# Side-chain swaps in a nanobody against a Bacteroidota nucleotidyltransferase domain-containing protein

The starting design is a 118-residue nanobody (VHH) that sits against helices, strands and a loop of its target, a nucleotidyltransferase domain-containing protein from Bacteroidota. All structures and effects reported here are computed, not measured.

Target sequence: MENTLNSLISSLKLLSNNKCYLFGSIIDENRNLKNDIDILILYKNENEPKIIREKLDQILILFPIHIIFLTYEEEDELNFIQRVNAVLI

Starting design: QVQLVESGGGLVRPGGSLRLSCAASGSTLSGYIMGWYRQAPGKQRELVARILPKGRTTYADSVKGRFTISRDNAKNAVYLQMNSLKPEDTAVYYCNARDPDRGFEEYWGQGTQVTVSS

The predicted pose of the binder on its target:
Amino acid sequence: MENTLNSLISSLKLLSNNKCYLFGSIIDENRNLKNDIDILILYKNENEPKIIREKLDQILILFPIHIIFLTYEEEDELNFIQRVNAVLI
Amino acid sequence: QVQLVESGGGLVRPGGSLRLSCAASGSTLSGYIMGWYRQAPGKQRELVARILPKGRTTYADSVKGRFTISRDNAKNAVYLQMNSLKPEDTAVYYCNARDPDRGFEEYWGQGTQVTVSS
Repeated sequence: MENTLNSLISSLKLLSNNKCYLFGSIIDENRNLKNDIDILILYKNENEPKIIREKLDQILILFPIHIIFLTYEEEDELNFIQRVNAVLI
Repeated sequence: QVQLVESGGGLVRPGGSLRLSCAASGSTLSGYIMGWYRQAPGKQRELVARILPKGRTTYADSVKGRFTISRDNAKNAVYLQMNSLKPEDTAVYYCNARDPDRGFEEYWGQGTQVTVSS
């Protein structure tokens, strides 16, 4: 888990046009290898989710990672980051 | 569990109009992110229009000014008004719902065919 998380964080930091967040059990409970890693990625262009999943493909195969994609406009209305106490990567 | 049923598709000539409807059962849609997507033969499914719970809308560039998404929470329905139709709008149109309160779980309808041809 720790190596997978570090690899994921490193890959996400290379996404210069996207803000990425961790949320769920990984940030506020014990780090359990049985739990998914929950990620929120904010995007602008509708082709980005597919491209980002392709870039992360080898990491996504290794561990159950749950990715939520929201546009900046969706997040502005939903305020999901605050509701789940998501942590910027 | 939400079930979505699209209707209103058909054959129209270029320049014509159609109004698609998406009726939901099993839950109310008032808090959901609703969208219309389309898939032409041999192509990937693409976003057409999206409407947020408070009414903010987003459109694909190819349909801006011609298509209008709306919702009627009292009727538990979402609509797509399609004007000035072009042959490239030919596709199966799908209604989509995402529930922000259940991890953005998605629900899809079975689709309705829109064919724009002379």

Numbering is sequential along each chain and follows no antibody scheme. Binder Arg50 and Arg56 in CDR2, with Arg98 in CDR3, form salt bridges to an acidic target surface comprising Glu46, Glu74 and Asp76. Binder Phe104 rests on a hydrophobic patch of target Ile68, Leu70, Leu78 and Phe80. Each variant carries one swap and is compared with the reference, the best design up to that point.

## p.Thr58Arg

This variant's predicted affinity is about level with the reference. Binder Thr58 in CDR2 has no consistent target contact, whereas arginine forms a salt bridge with target Glu46 and a hydrogen bond to the Lys44 backbone. The contacts do not explain the lack of gain, and the swap is not kept.

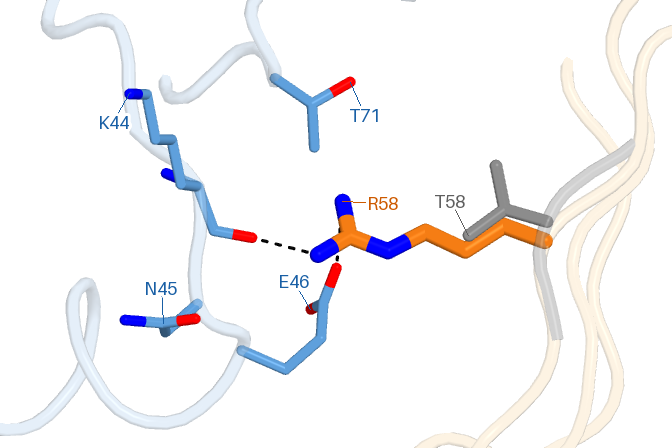
The p.Thr58Arg site, with the old side chain gray, the new one orange, and target Lys44, Asn45, Glu46 and Thr71 blue. Dashes in these pictures mark polar contacts in a single prediction; a bond that most other predictions lack is treated as absent in the text.

## p.Lys54Arg

For this binder, p.Lys54Arg is predicted to be roughly neutral. Either residue at this CDR2 position lies against target Glu77 and hydrogen-bonds to it through the backbone, an interaction that probably depends little on which basic side chain is present. Lys54 stays.

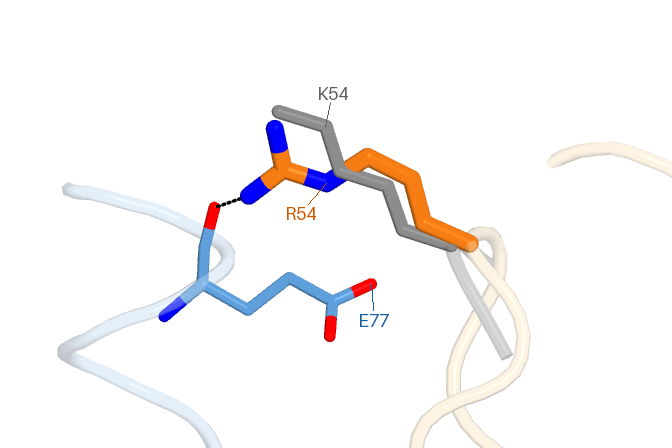
The p.Lys54Arg swap beside target Glu77.

## p.Arg98Lys

The p.Arg98Lys variant is predicted to bind less tightly than the reference. Binder Arg98 pairs with target Glu74 while hydrogen-bonding to the Phe69 backbone; the lysine variant cannot be placed reliably. Because the charge is conserved, the loss suggests a need for arginine's broad guanidinium group, and Arg98 stays.

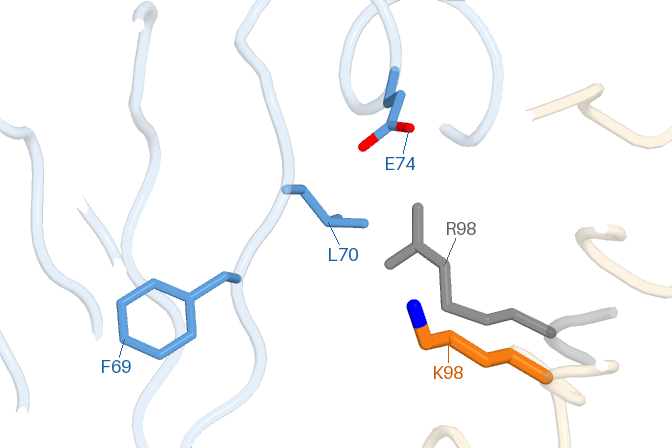
The p.Arg98Lys swap with target Phe69, Leu70 and Glu74.

## p.Pro53Arg

Judged against the reference, p.Pro53Arg confers diminished predicted binding and is dropped. Binder Pro53 in CDR2 only grazes target Glu77 and Leu78. Arginine gains a backbone hydrogen bond to Glu77 and packing against Leu78, but approaches the like charge of target Arg83. Repulsion, or the loss of proline's rigidity, may outweigh the new contacts.

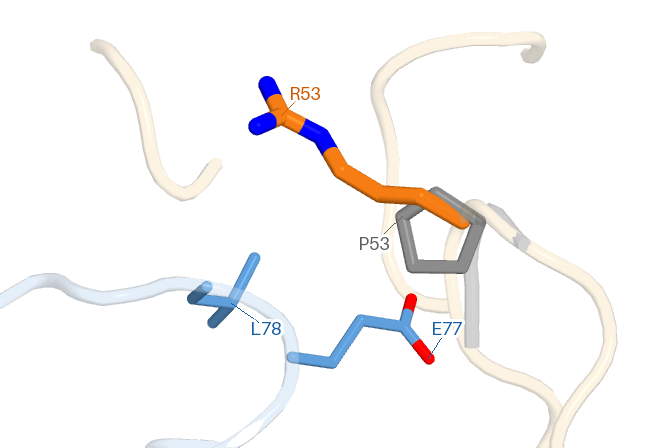
The p.Pro53Arg swap near target Glu77 and Leu78.

## p.Leu52Lys

As modelled, p.Leu52Lys leaves the nanobody far worse at binding. Binder Leu52 in CDR2 lies against target Glu74 and Glu77, and with lysine no dependable arrangement emerges. Although these neighbours are acidic, the position may need nonpolar packing against their carbon chains more than an opposite charge. Leu52 stays.

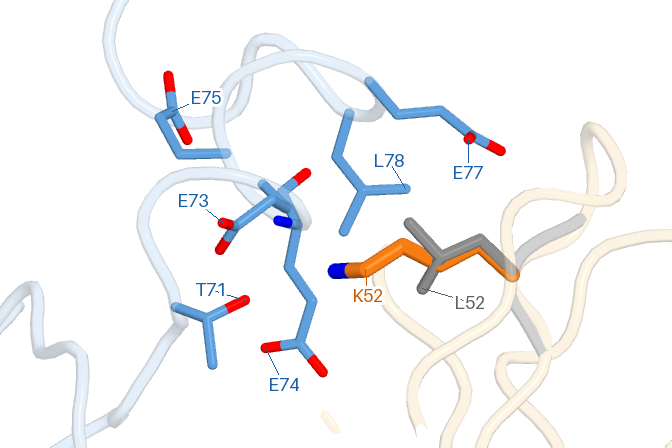
The p.Leu52Lys variant overlaid on the reference pose, with target Glu73, Glu74, Glu77 and Leu78.

## p.Arg50Leu

This variant shows a large loss of predicted affinity and is discarded. Binder Arg50 forms salt bridges with target Glu46 and Glu74, while the leucine variant's placement is uncertain. A nonpolar side chain presumably leaves these carboxylates short of a positive partner.

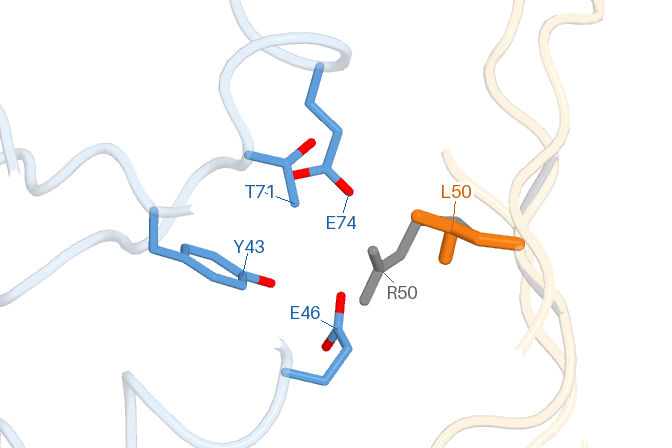
The p.Arg50Leu variant overlaid on the reference pose, with target Tyr43, Glu46, Thr71 and Glu74.

## p.Pro53Asn

For this binder, p.Pro53Asn is predicted to hinder binding severely. Proline's light contact with target Glu77 and Leu78 does not explain why the asparagine variant lacks a reliable pose. Since a neutral replacement also loses, the proline ring may help shape CDR2, and it is retained.

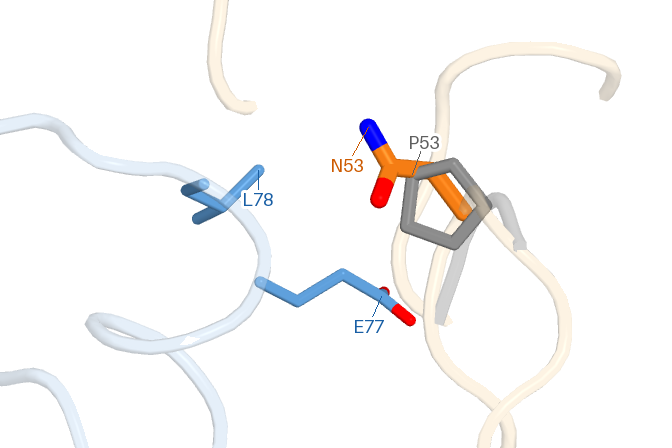
The p.Pro53Asn swap beside target Glu77 and Leu78.

## p.Pro100Arg

The complex with p.Pro100Arg is predicted to be much weaker than the reference complex. Binder Pro100 in CDR3 rests against target Leu78, and the arginine variant has no well-defined placement. A flexible, charged residue may spoil both this nonpolar contact and the loop's shape. Pro100 stays.

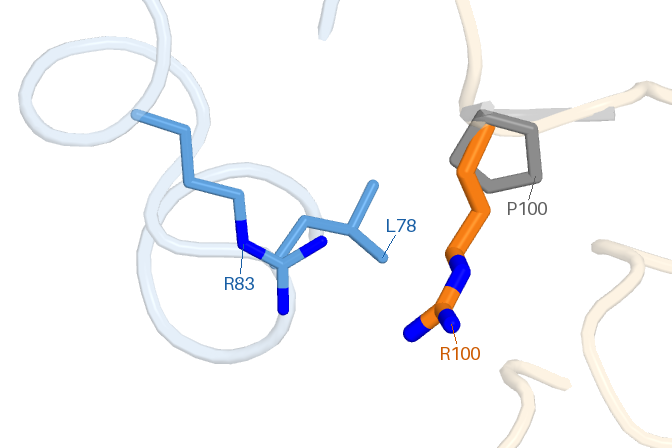
The p.Pro100Arg variant superposed on the reference pose, with target Leu78 and Arg83.

## p.Leu52Ala

Relative to the reference, p.Leu52Ala greatly diminishes computed binding and is set aside. Leucine's packing against target Glu74 and Glu77 gives way to an uncertain pose. Alanine is nonpolar but probably too short to fill the space.

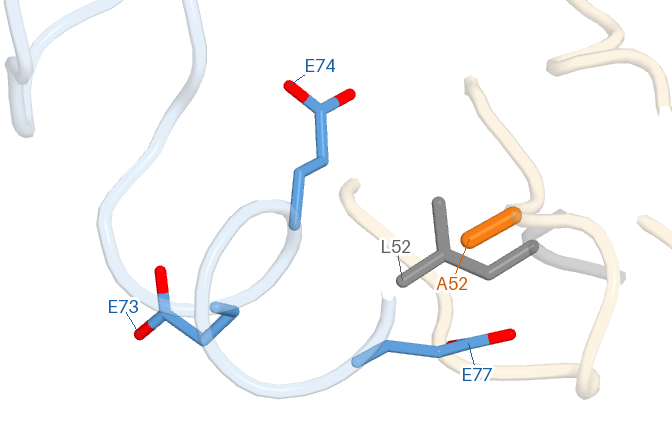
The p.Leu52Ala swap with target Glu73, Glu74 and Glu77.

## p.Arg50Gly

In the prediction, p.Arg50Gly leaves the nanobody far less able to bind. Glycine cannot pair with target Glu46 or Glu74, and the complex is poorly defined. Together with the leucine result, this points to the salt bridges as an anchor, and Arg50 stays.

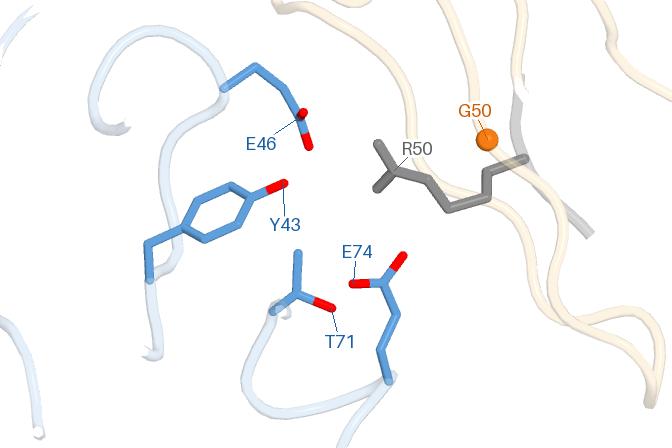
The p.Arg50Gly swap among target Tyr43, Glu46, Thr71 and Glu74.

## p.Gly103Leu

This variant gains predicted affinity and becomes the reference. Binder Gly103 in CDR3 scarcely reaches target His66 and Ile68, whereas leucine packs against both and against Phe80. The added side chain plausibly extends the hydrophobic contact made by neighbouring binder Phe104.

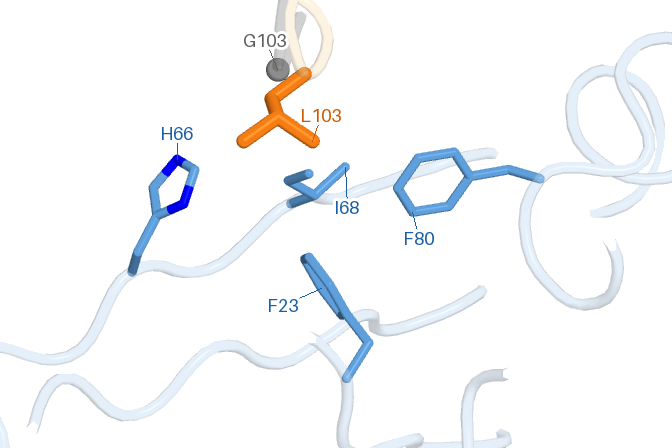
The p.Gly103Leu swap with target Phe23, His66, Ile68 and Phe80.

## p.Leu52Tyr

For the updated binder, p.Leu52Tyr is expected to hinder binding greatly and is not kept. Leucine fits against target Glu74 and Glu77, but the tyrosine variant cannot be positioned with confidence. The ring may be too bulky; the lysine and alanine results likewise suggest a site suited to a medium-sized aliphatic residue.

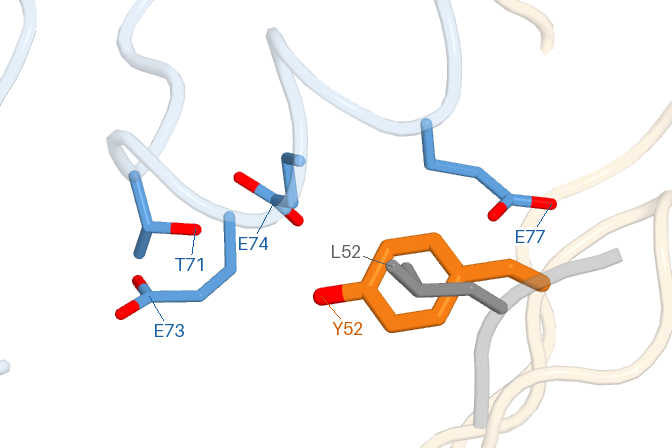
The p.Leu52Tyr swap near target Thr71, Glu73, Glu74 and Glu77.

## p.Phe104Tyr

The p.Phe104Tyr variant is predicted to bind less tightly than the reference. Tyrosine keeps contact with target Ile68 but exchanges Leu70, Leu78 and Phe80 for Phe23, His66 and a hydrogen bond to Asp38. Binder Leu103 trades target His66 for Leu70, and binder Ile33 loses target Glu74 and Leu78. Accommodating the hydroxyl appears to draw the ring off the hydrophobic patch and shift the interface. Phe104 stays.

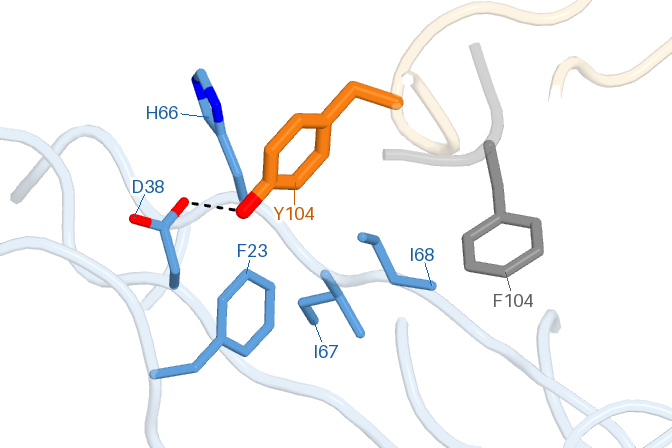
The p.Phe104Tyr swap, with the reference binder overlaid on the new pose beside target Phe23, Asp38, His66 and Ile68.

## p.Pro100Tyr

Judged against the reference, p.Pro100Tyr confers much weaker predicted binding and is dropped. Proline contacts target Leu78, whereas tyrosine yields no trustworthy pose. As with arginine, the replacement may be too large or may release a backbone constraint on CDR3.

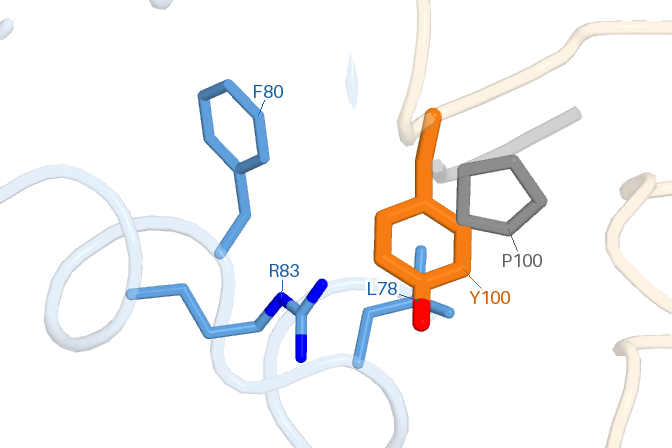
The p.Pro100Tyr swap with target Leu78, Phe80 and Arg83.

## p.Leu103Ile

As modelled, p.Leu103Ile leaves the nanobody far worse at binding. Binder Leu103 lies against target His66, Ile68 and Phe80, yet its isomer gives no reliable placement. Isoleucine branches next to the backbone and may disfavor a loop conformation open to both glycine and leucine. Leu103 stays.

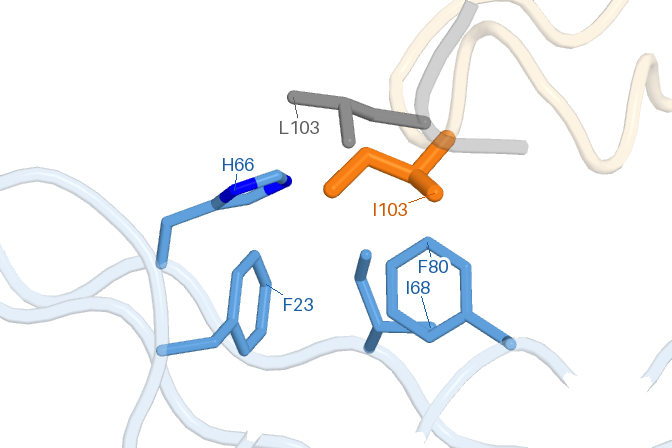
The p.Leu103Ile variant overlaid on the reference pose, with target Phe23, His66, Ile68 and Phe80.

## p.Thr58Arg with Leu103 present

This variant gains predicted affinity and is carried forward. In the Leu103 design, binder Thr58 hydrogen-bonds to target Glu73. Arginine instead forms a salt bridge with target Glu46, bonds to the Lys44 backbone and lies against Thr71. The same swap was about neutral in the starting design, where it lacked the Thr71 packing, so its value seems to depend on how the rest of the binder sits.

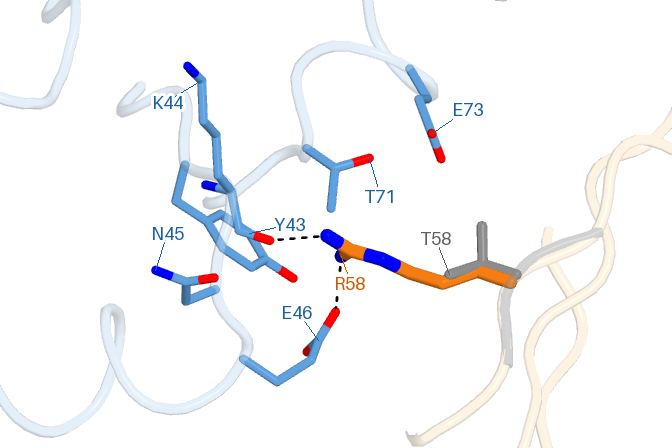
The p.Thr58Arg swap with target Lys44, Glu46, Thr71 and Glu73.

## p.Ile33His

For this binder, p.Ile33His is predicted to impair binding sharply. Binder Ile33 in CDR1 nestles against target Glu74 and Leu78, and the histidine variant's pose is unresolved. A flat, polar ring probably substitutes poorly for aliphatic packing, and Ile33 stays.

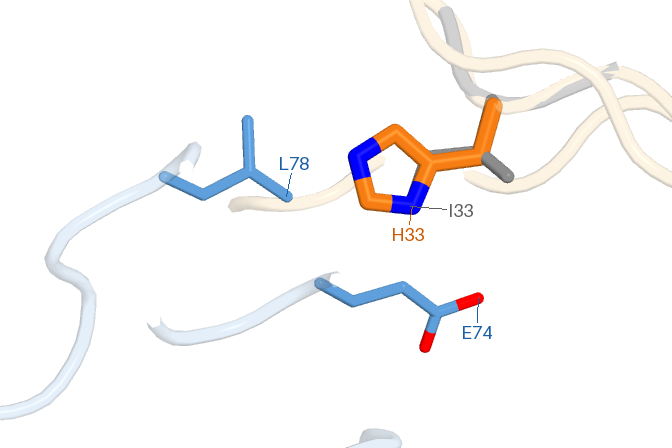
The p.Ile33His variant superposed on the reference pose, with target Glu74 and Leu78.

## p.Glu105Arg

The p.Glu105Arg variant is predicted to bind more tightly than the reference and is kept. Neither residue at this CDR3 position contacts the target consistently, and binder Gln44 loses its hydrogen bond to target Lys50, so the contacts do not explain the gain. The charge reversal may improve longer-range attraction to the acidic surface.

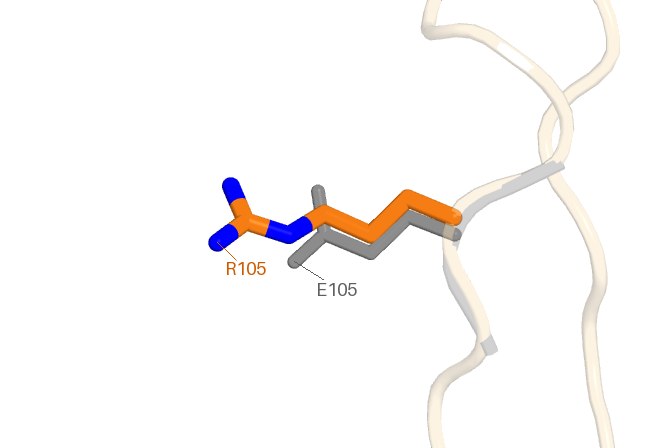
The p.Glu105Arg swap, with no target residue near enough to be drawn.

## The design carrying p.Thr58Arg, p.Gly103Leu and p.Glu105Arg

The best design overall combines these swaps. It is predicted to bind far better than the starting design, and its interface is modelled with confidence.

Final design: QVQLVESGGGLVRPGGSLRLSCAASGSTLSGYIMGWYRQAPGKQRELVARILPKGRTRYADSVKGRFTISRDNAKNAVYLQMNSLKPEDTAVYYCNARDPDRLFREYWGQGTQVTVSS

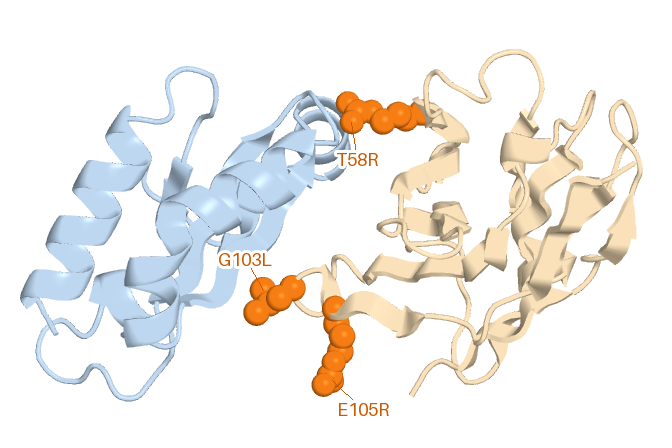
The whole final complex, with the target pale blue, the binder pale orange, and binder Arg58, Leu103 and Arg105 as orange spheres.

## What this target wants from a binder

The predictions favor arginines that reach target Glu46 and Glu74: binder Arg50, Arg98 and, with Leu103 present, Arg58. They also favor nonpolar packing, with binder Leu103 and Phe104 covering the patch around target Ile68 and Phe80, and binder Ile33 and Leu52 against the helical stretch bearing Glu74, Glu77 and Leu78. Proline is preferred at binder positions 53 and 100, possibly for loop shape, and arginine over glutamate at 105.

The predictions argue against adding positive charge indiscriminately, since it is costly at binder positions 52, 53 and 100. They also disfavor removing Arg50, shrinking or enlarging Leu52, and placing histidine at 33. Even close substitutes lower predicted binding: lysine at 98, isoleucine at 103 and tyrosine at 104.